Reading the interface of a SoFic minibinder

The starting design is a helical minibinder of 79 residues that rests its first and fourth helices against the target, the adenosine monophosphate-protein transferase SoFic. Every structure and outcome here is computed rather than measured.

Target sequence: MHEKIYKAFHQDISIDDYKELDELKKKFEGMKPFNEYEKDGLKSYDDAFLVRFTYESNAIEGSTLSLGDTELVLEGEFTPNNNQRLREIFSARGCADGCAYIEKELENDRKFTEDFIKDIHERTTLDCQPRIRGTYRIAPVYIQGSLTESVDPIQIRELIPTLLYAYENSDAHPIAKVAAFHAMFENIHPFQDGNGRTGRLILNYMLEKEGYPPIALKHDAKQDYKKSLEEWQVRGNPKMFLDVVKNYVLDELQERIRIITVTRETMKVLNMDLKYENSEKPMELDDDLEI

Starting design: VSEKLRQFMEALLNDGLGVIDEEDFDELAEMSDEDAIIEIYRKAKKIDSDEAYLARQYLRMLMEGLGKSTDVLDEIDRE

The two are predicted to dock like this:
Amino acid sequence: MHEKIYKAFHQDISIDDYKELDELKKKFEGMKPFNEYEKDGLKSYDDAFLVRFTYESNAIEGSTLSLGDTELVLEGEFTPNNNQRLREIFSARGCADGCAYIEKELENDRKFTEDFIKDIHERTTLDCQPRIRGTYRIAPVYIQGSLTESVDPIQIRELIPTLLYAYENSDAHPIAKVAAFHAMFENIHPFQDGNGRTGRLILNYMLEKEGYPPIALKHDAKQDYKKSLEEWQVRGNPKMFLDVVKNYVLDELQERIRIITVTRETMKVLNMDLKYENSEKPMELDDDLEI
Amino acid sequence: VSEKLRQFMEALLNDGLGVIDEEDFDELAEMSDEDAIIEIYRKAKKIDSDEAYLARQYLRMLMEGLGKSTDVLDEIDRE
Repeated sequence: MHEKIYKAFHQDISIDDYKELDELKKKFEGMKPFNEYEKDGLKSYDDAFLVRFTYESNAIEGSTLSLGDTELVLEGEFTPNNNQRLREIFSARGCADGCAYIEKELENDRKFTEDFIKDIHERTTLDCQPRIRGTYRIAPVYIQGSLTESVDPIQIRELIPTLLYAYENSDAHPIAKVAAFHAMFENIHPFQDGNGRTGRLILNYMLEKEGYPPIALKHDAKQDYKKSLEEWQVRGNPKMFLDVVKNYVLDELQERIRIITVTRETMKVLNMDLKYENSEKPMELDDDLEI
Repeated sequence: VSEKLRQFMEALLNDGLGVIDEEDFDELAEMSDEDAIIEIYRKAKKIDSDEAYLARQYLRMLMEGLGKSTDVLDEIDRE
């Protein structure tokens, strides 16, 4: 397992593999700061993203709540009619609590540590018994629908620090590092339950800490997602999962850029002033005001 | 009790856990939401199952939604 972790962070990745992503990220950063109308559009998208992420992440794990029902749960309007629904309500609320927690800790520039991983697990697993929340498993577990074997419970306390060290000391592209961490974290499978949900929250924390948008892996593609992890974990083939993360990040960047572009074009057509909130200058270039 | 709490009480009555029975339902239906939540919480505390635990957590959410302290529920957990 130690050699597998090391190799995951030393993949031979071409600079050209990330050129489009890097250009798009630079374009998005160059559009800052945002005015009030652009902020309104991004907030509307981010609010919808929270519901979508909660829905998709739980649906990957077998939740049967619809997107609409998930929204009702997060608004406090959904009443459970059986034990499955009750568990699904707490799974959805736990995901939203996990999102709020990582956003708060991003603002605090929280160091990414073993305790932080445990805290994320505790916050998100509201559907689980208190005795397993925020604590590593003592028993063996099986990764459902995968040939991947989880590690012996006794090894978790060595392997998670090893994984954290490998992440912190890798010079790989940020997207490659985040993907490698997720694939190896899910291989270790350190908790009795909630590993998938926790790993996807960590993935988004790491993306946002590196200046990328969060992503919502789709449950419709869960077999492709699980296969991409298995190919890396069992066969050492990282490309499938590296491409999954890259393409989801691309799509999230493109949509945020589109929101800003449409808002700026609307304001220009309506002859509105492009006001920038309490900033000496919009970014580095005057053409940053171009739609 | 409110319609929201009544719906949950109907789910509890029909779920087979035995948190409440029909006589309990009739008595609880006459209470305020706060008093009914406390009483159902006590009943659920006596059942050692994942489902009863989650029922207690949902009752805690309902109490918070009323703007009420959950201190009394914390005391029940310590009993």

The binder's helix 1 follows a target loop from Gly76 to Asn81. Helix 4 crosses the target's Leu86, Arg87 and Phe90 and reaches Gln129 and Pro130. Each variant is compared with the parent sequence, meaning the best design so far.

1. What does D50S do? The binder's Asp50, in helix 4, lies against target Gln129 and hydrogen-bonds to it. Result: The variant ranks about level with the parent sequence and is not kept. Serine retains the hydrogen bond, which suggests that a negative charge is dispensable here.

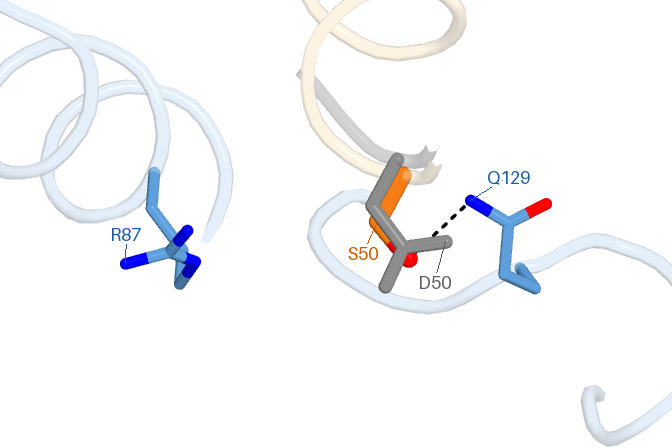
D50S beside target Arg87 and Gln129, with the old side chain gray, the new one orange and target residues blue. Dashes in these pictures mark polar contacts in a single prediction; the text goes by what most predictions agree on, which may be fewer bonds.

2. How does L54R fare? The binder's Leu54, in helix 4, sits among target Leu86, Arg87, Phe90 and Asp127. Result: It is predicted to bind worse, so leucine stays. Arginine hydrogen-bonds to target Asn83 and the Asp127 backbone, but loses Phe90 and brings its positive charge close to Arg87. Repulsion and lost nonpolar contact probably outweigh the new bonds.

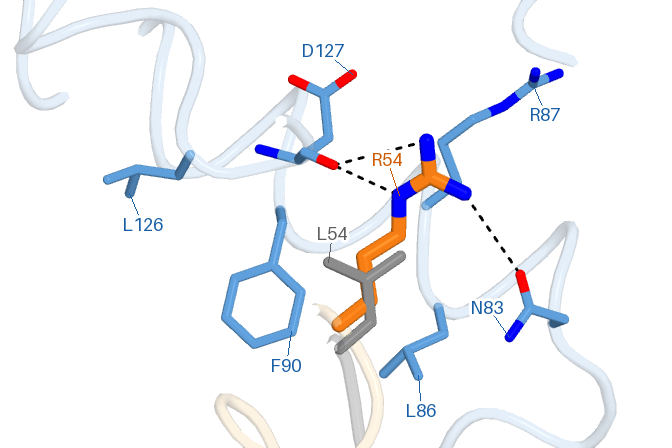
L54R among target Asn83, Leu86, Arg87, Phe90 and Asp127.

3. What follows from Y58Q? The binder's Tyr58, a turn further along, touches target Pro80, Leu86 and Phe90. Result: This variant underperforms in silico and is dropped. The prediction cannot place it reliably, so its contacts are unknown. A broad aromatic ring plausibly covers that nonpolar patch better than a flexible amide can.

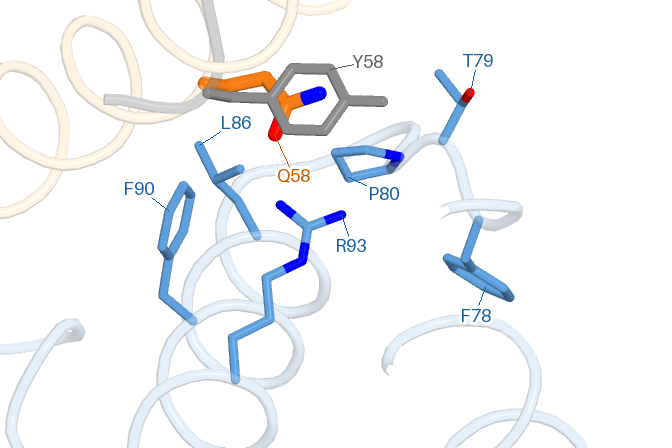
Y58Q with target Pro80, Leu86, Phe90 and Arg93.

4. Turning to helix 1, what about A11I? The binder's small Ala11 touches target Asn81. Result: The ranking hardly moves, and the parent sequence stands. Isoleucine also reaches target Asn82, and binder Tyr53 gains a hydrogen bond to target Arg133. However, binder Phe8 and Glu51 lose touch with target Pro80 and Asn83, respectively, so gains and losses may cancel.

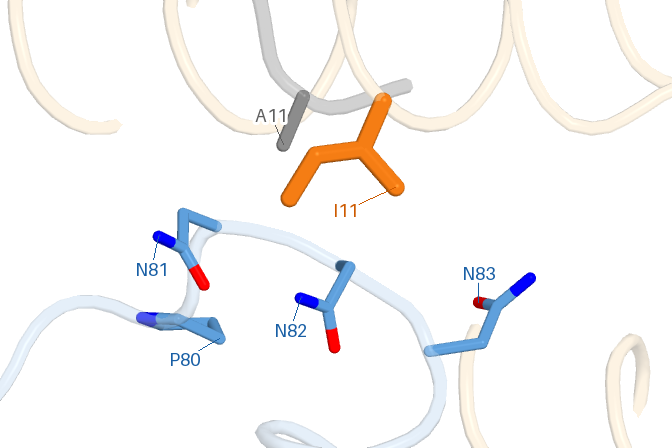
A11I beside target Pro80, Asn81, Asn82 and Asn83.

5. Does ring size matter in Y53H? The binder's Tyr53, in helix 4, leans on target Gln129 and Pro130. Result: Predicted binding is about the same, and tyrosine stays. Histidine keeps Pro130 but gives up Gln129, hinting that the larger ring's extra reach adds little.

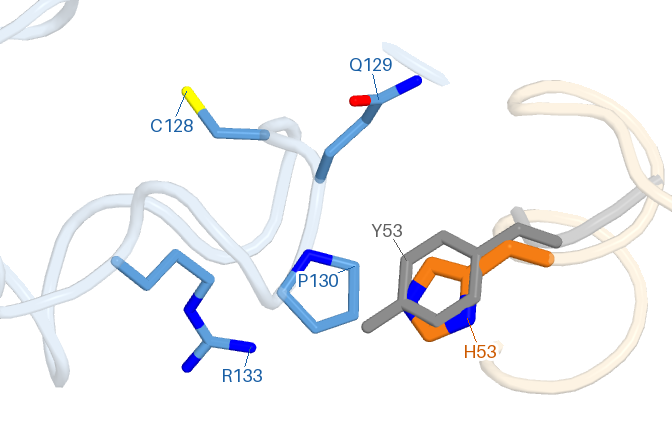
Y53H near target Cys128, Gln129, Pro130 and Arg133.

6. What does a positive charge do in Q7K? The binder's Gln7, in helix 1, only grazes target Thr79. Result: The variant ranks much like its parent and is set aside. Lysine's contact with Thr79 is just as faint, and its charge apparently finds no partner.

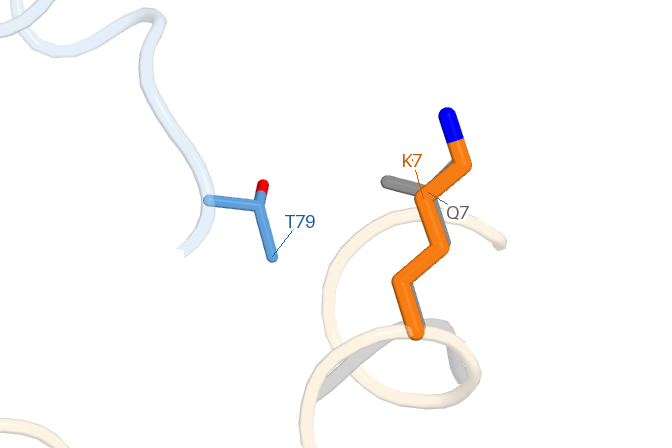
Q7K beside target Thr79.

7. And a charge reversal, E79R? Glu79 ends the binder chain and has no lasting contact with the target. Result: There is no real change in rank, so glutamate remains. Arginine does not engage the target either, and a new contact between binder Phe8 and target Leu86 brings no evident benefit.

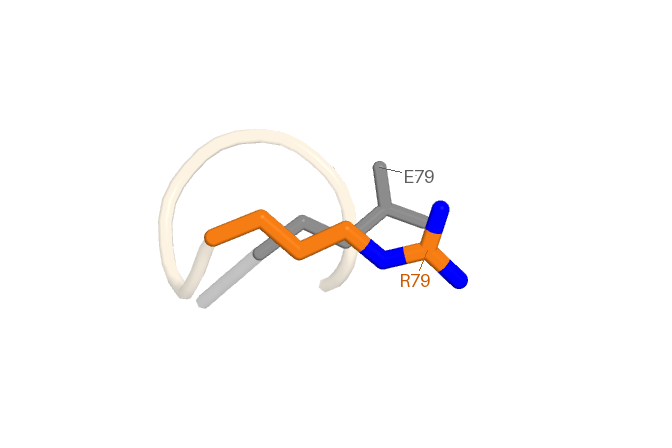
E79R, with no target residue near enough to draw.

8. Where does S32D land? The binder's Ser32 lies in a loop, off the interface. Result: It ties, roughly, with the parent sequence, which is retained. Aspartate likewise makes no stable target contact, the likely reason that its charge goes unnoticed.

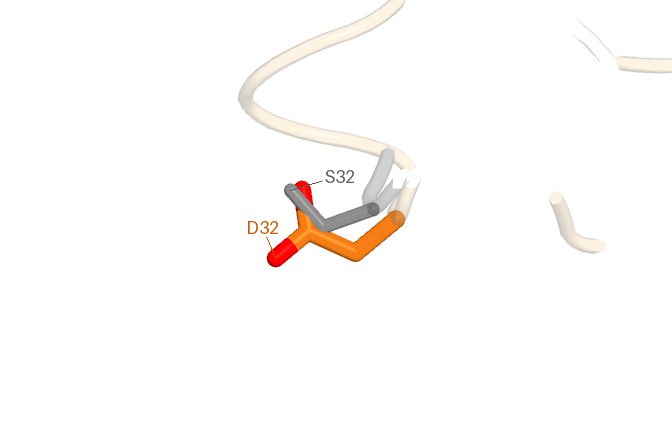
S32D, with no target residue in range.

9. What comes of removing a carbon with I38V? The binder's Ile38, in helix 3, does not consistently touch the target. Result: The two perform alike in silico, and isoleucine stays. Valine also lies off the interface and presumably serves the fold in a similar way.

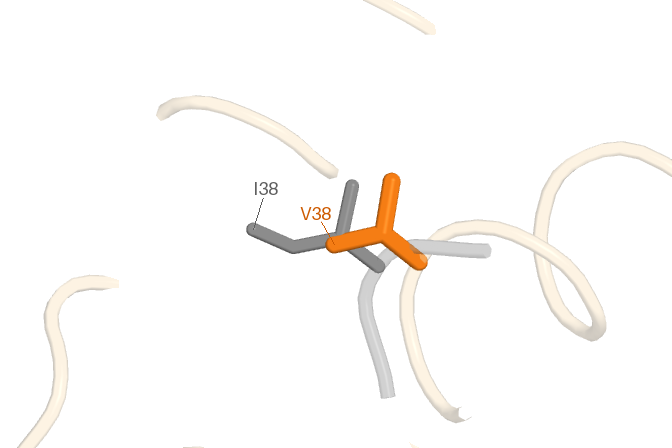
I38V, shown without any neighboring target residue.

10. How does A11L compare? The binder's Ala11 still offers only a methyl group to target Asn81. Result: The variant outperforms the parent sequence in silico and replaces it. Leucine spans target Pro80, Asn81 and Asn82, while binder Phe8 shifts from target Pro80 to Leu86. Leucine branches further from the backbone than isoleucine, which suits a helix and may explain why it reaches the proline that isoleucine misses.

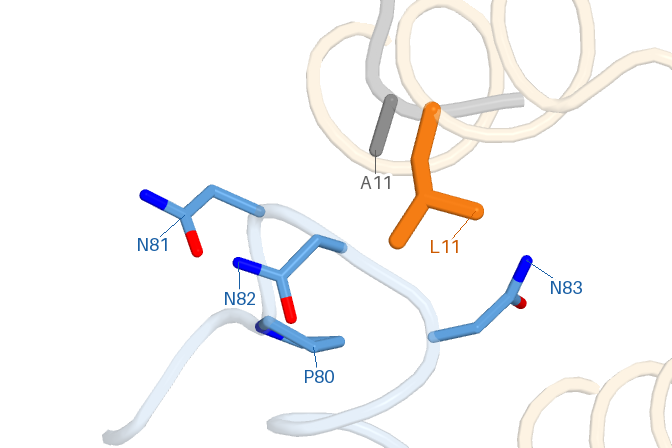
A11L alongside target Pro80, Asn81, Asn82 and Asn83.

11. What happens with an aromatic ring there, L11Y? The binder's Leu11 covers target Pro80 through Asn82. Result: Tyrosine ranks about equal, so leucine is retained. The ring keeps those contacts and adds target Asn83. Elsewhere, binder Asp50 gains a salt bridge to target Arg87, and binder Tyr58 a hydrogen bond to the target's Phe78 backbone. The contacts do not explain why these additions bring no advantage.

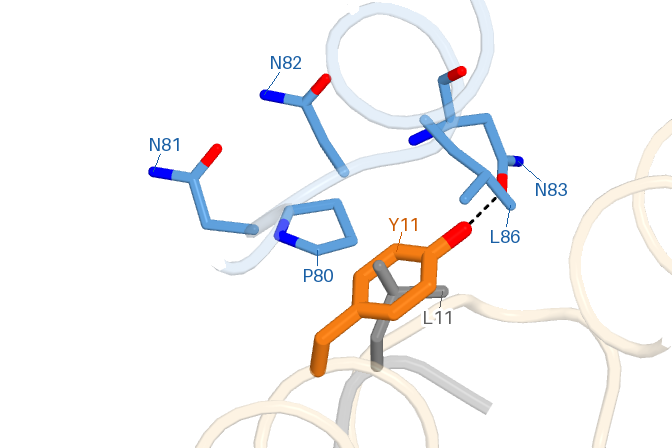
L11Y with target Pro80 through Asn83, and Leu86.

12. How is a different nonpolar side chain, L54M, received? The binder's Leu54 contacts target Leu86, Arg87, Phe90 and Asp127. Result: Methionine ranks worse and is discarded. It touches the same residues, so contacts alone give no reason. Perhaps leucine's branched shape fits more closely, or the more flexible methionine costs more to hold still.

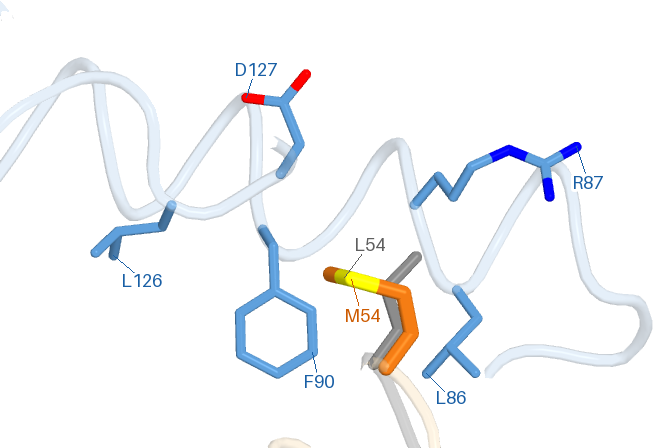
L54M among target Leu86, Arg87, Phe90 and Asp127.

13. Does length matter in E51D? In the current parent sequence, Glu51 of helix 4 touches target Asn83 and forms a salt bridge with target Arg87. Result: Predicted binding holds steady, and glutamate stays. Aspartate preserves both interactions and adds a hydrogen bond to Asn83, so either acid seems to serve.

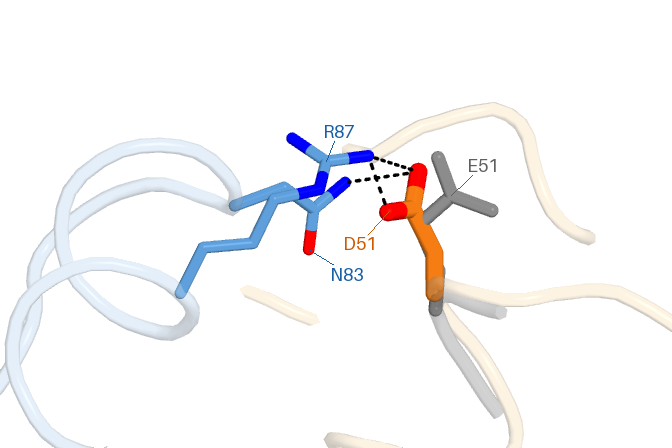
E51D beside target Asn83 and Arg87.

14. What is the effect of Q57A? The binder's Gln57, in helix 4, rests on target Phe90. Result: The ranking is essentially unchanged, and the mutation is not adopted. Alanine still touches Phe90, suggesting that the glutamine amide contributes little.

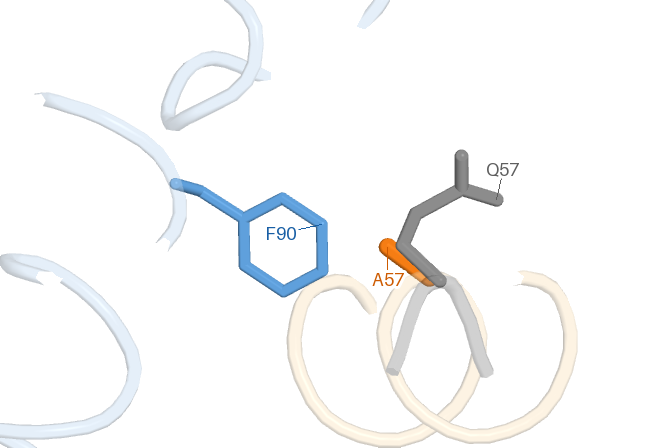
Q57A next to target Phe90.

15. What about exchanging an acid for a hydrocarbon, D50L? The binder's Asp50 hydrogen-bonds to target Gln129. Result: This variant is predicted to bind better and becomes the parent sequence, carrying A11L with it. Leucine gives up the hydrogen bond and lies against target Cys128 and Gln129. Since serine keeps that bond without any gain, covering this surface is probably worth more than a polar bond for which water can compete.

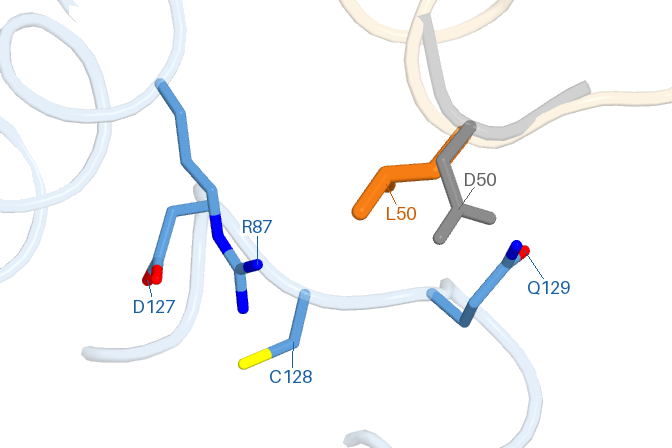
D50L with target Arg87, Asp127, Cys128 and Gln129.

16. And the reverse exchange in helix 1, L11D? The binder's Leu11 lies along target Pro80, Asn81 and Asn82. Result: The variant ranks far worse, and leucine remains. Aspartate touches only Asn81. Binder Lys4 also loses its hydrogen bond to the target's Gly76 backbone, and binder Gln7 its contact with target Thr79. A short, charged side chain is costly to bury and probably loosens this stretch of helix from the loop.

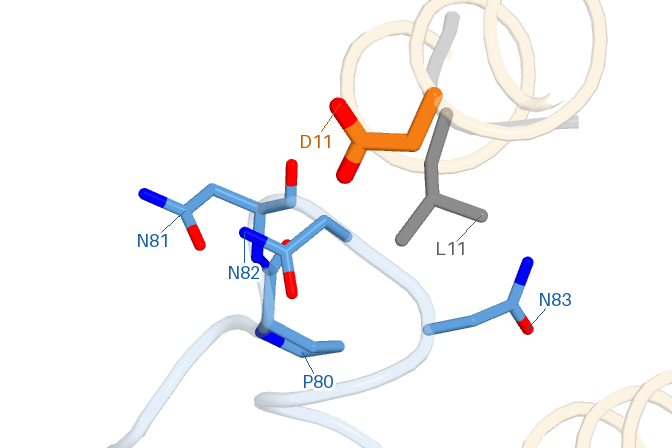
L11D facing target Pro80, Asn81, Asn82 and Asn83.

17. What does a longer, polar side chain do in A55Q? The binder's Ala55, in helix 4, scarcely reaches target Leu86. Result: Glutamine ranks better and is carried forward. It rests against Leu86 and hydrogen-bonds to target Asn83. Binder Asp15 now bonds to Asn83 too, and binder Leu50 meets target Arg87, although binder Phe8 leaves Leu86. The likely benefit is that glutamine fills spare room while giving its amide a polar partner.

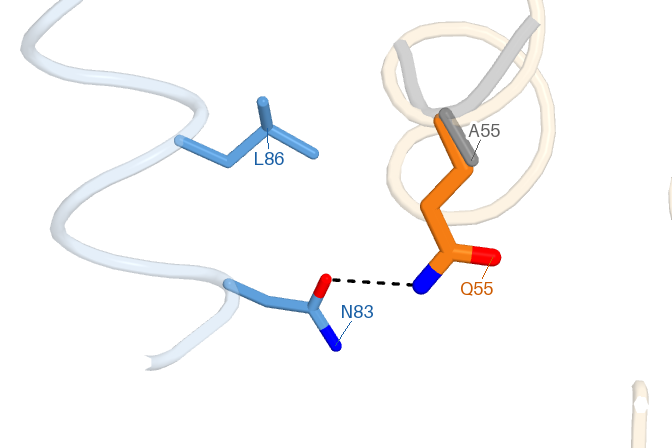
A55Q beside target Asn83 and Leu86.

The best design overall combines A11L, D50L and A55Q. It ranks far better than the start, and its interface is predicted with confidence.

Final design: VSEKLRQFMELLLNDGLGVIDEEDFDELAEMSDEDAIIEIYRKAKKIDSLEAYLQRQYLRMLMEGLGKSTDVLDEIDRE

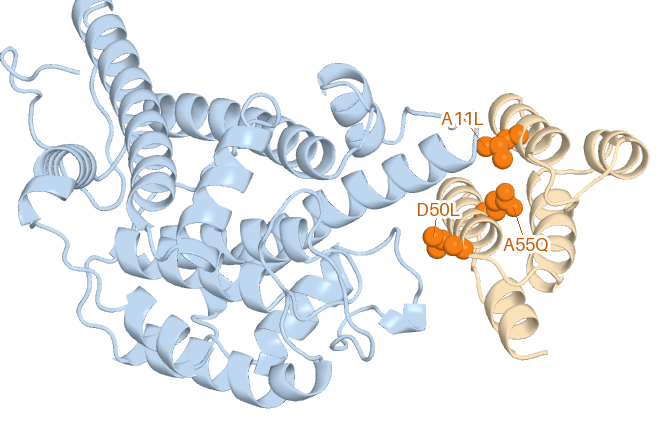
The final complex, with the target pale blue, the binder pale orange and the side chains changed by A11L, D50L and A55Q as orange spheres.

What, then, does this target want from a binder? The predictions favor a nonpolar center, with binder Leu54 and Tyr58 over target Leu86 and Phe90. On either side they favor added coverage: leucine at binder position 50 against target Cys128 and Gln129, and leucine or tyrosine at position 11 reaching target Pro80 through Asn82. At binder position 55 they prefer glutamine, which pairs with target Asn83, to alanine.

Binder positions 7, 51, 53 and 57 tolerate the mutations tried, as do 32, 38 and 79 outside the interface. The predictions argue against arginine or even methionine at position 54, against glutamine in place of the ring at 58 and, most strongly, against aspartate at 11.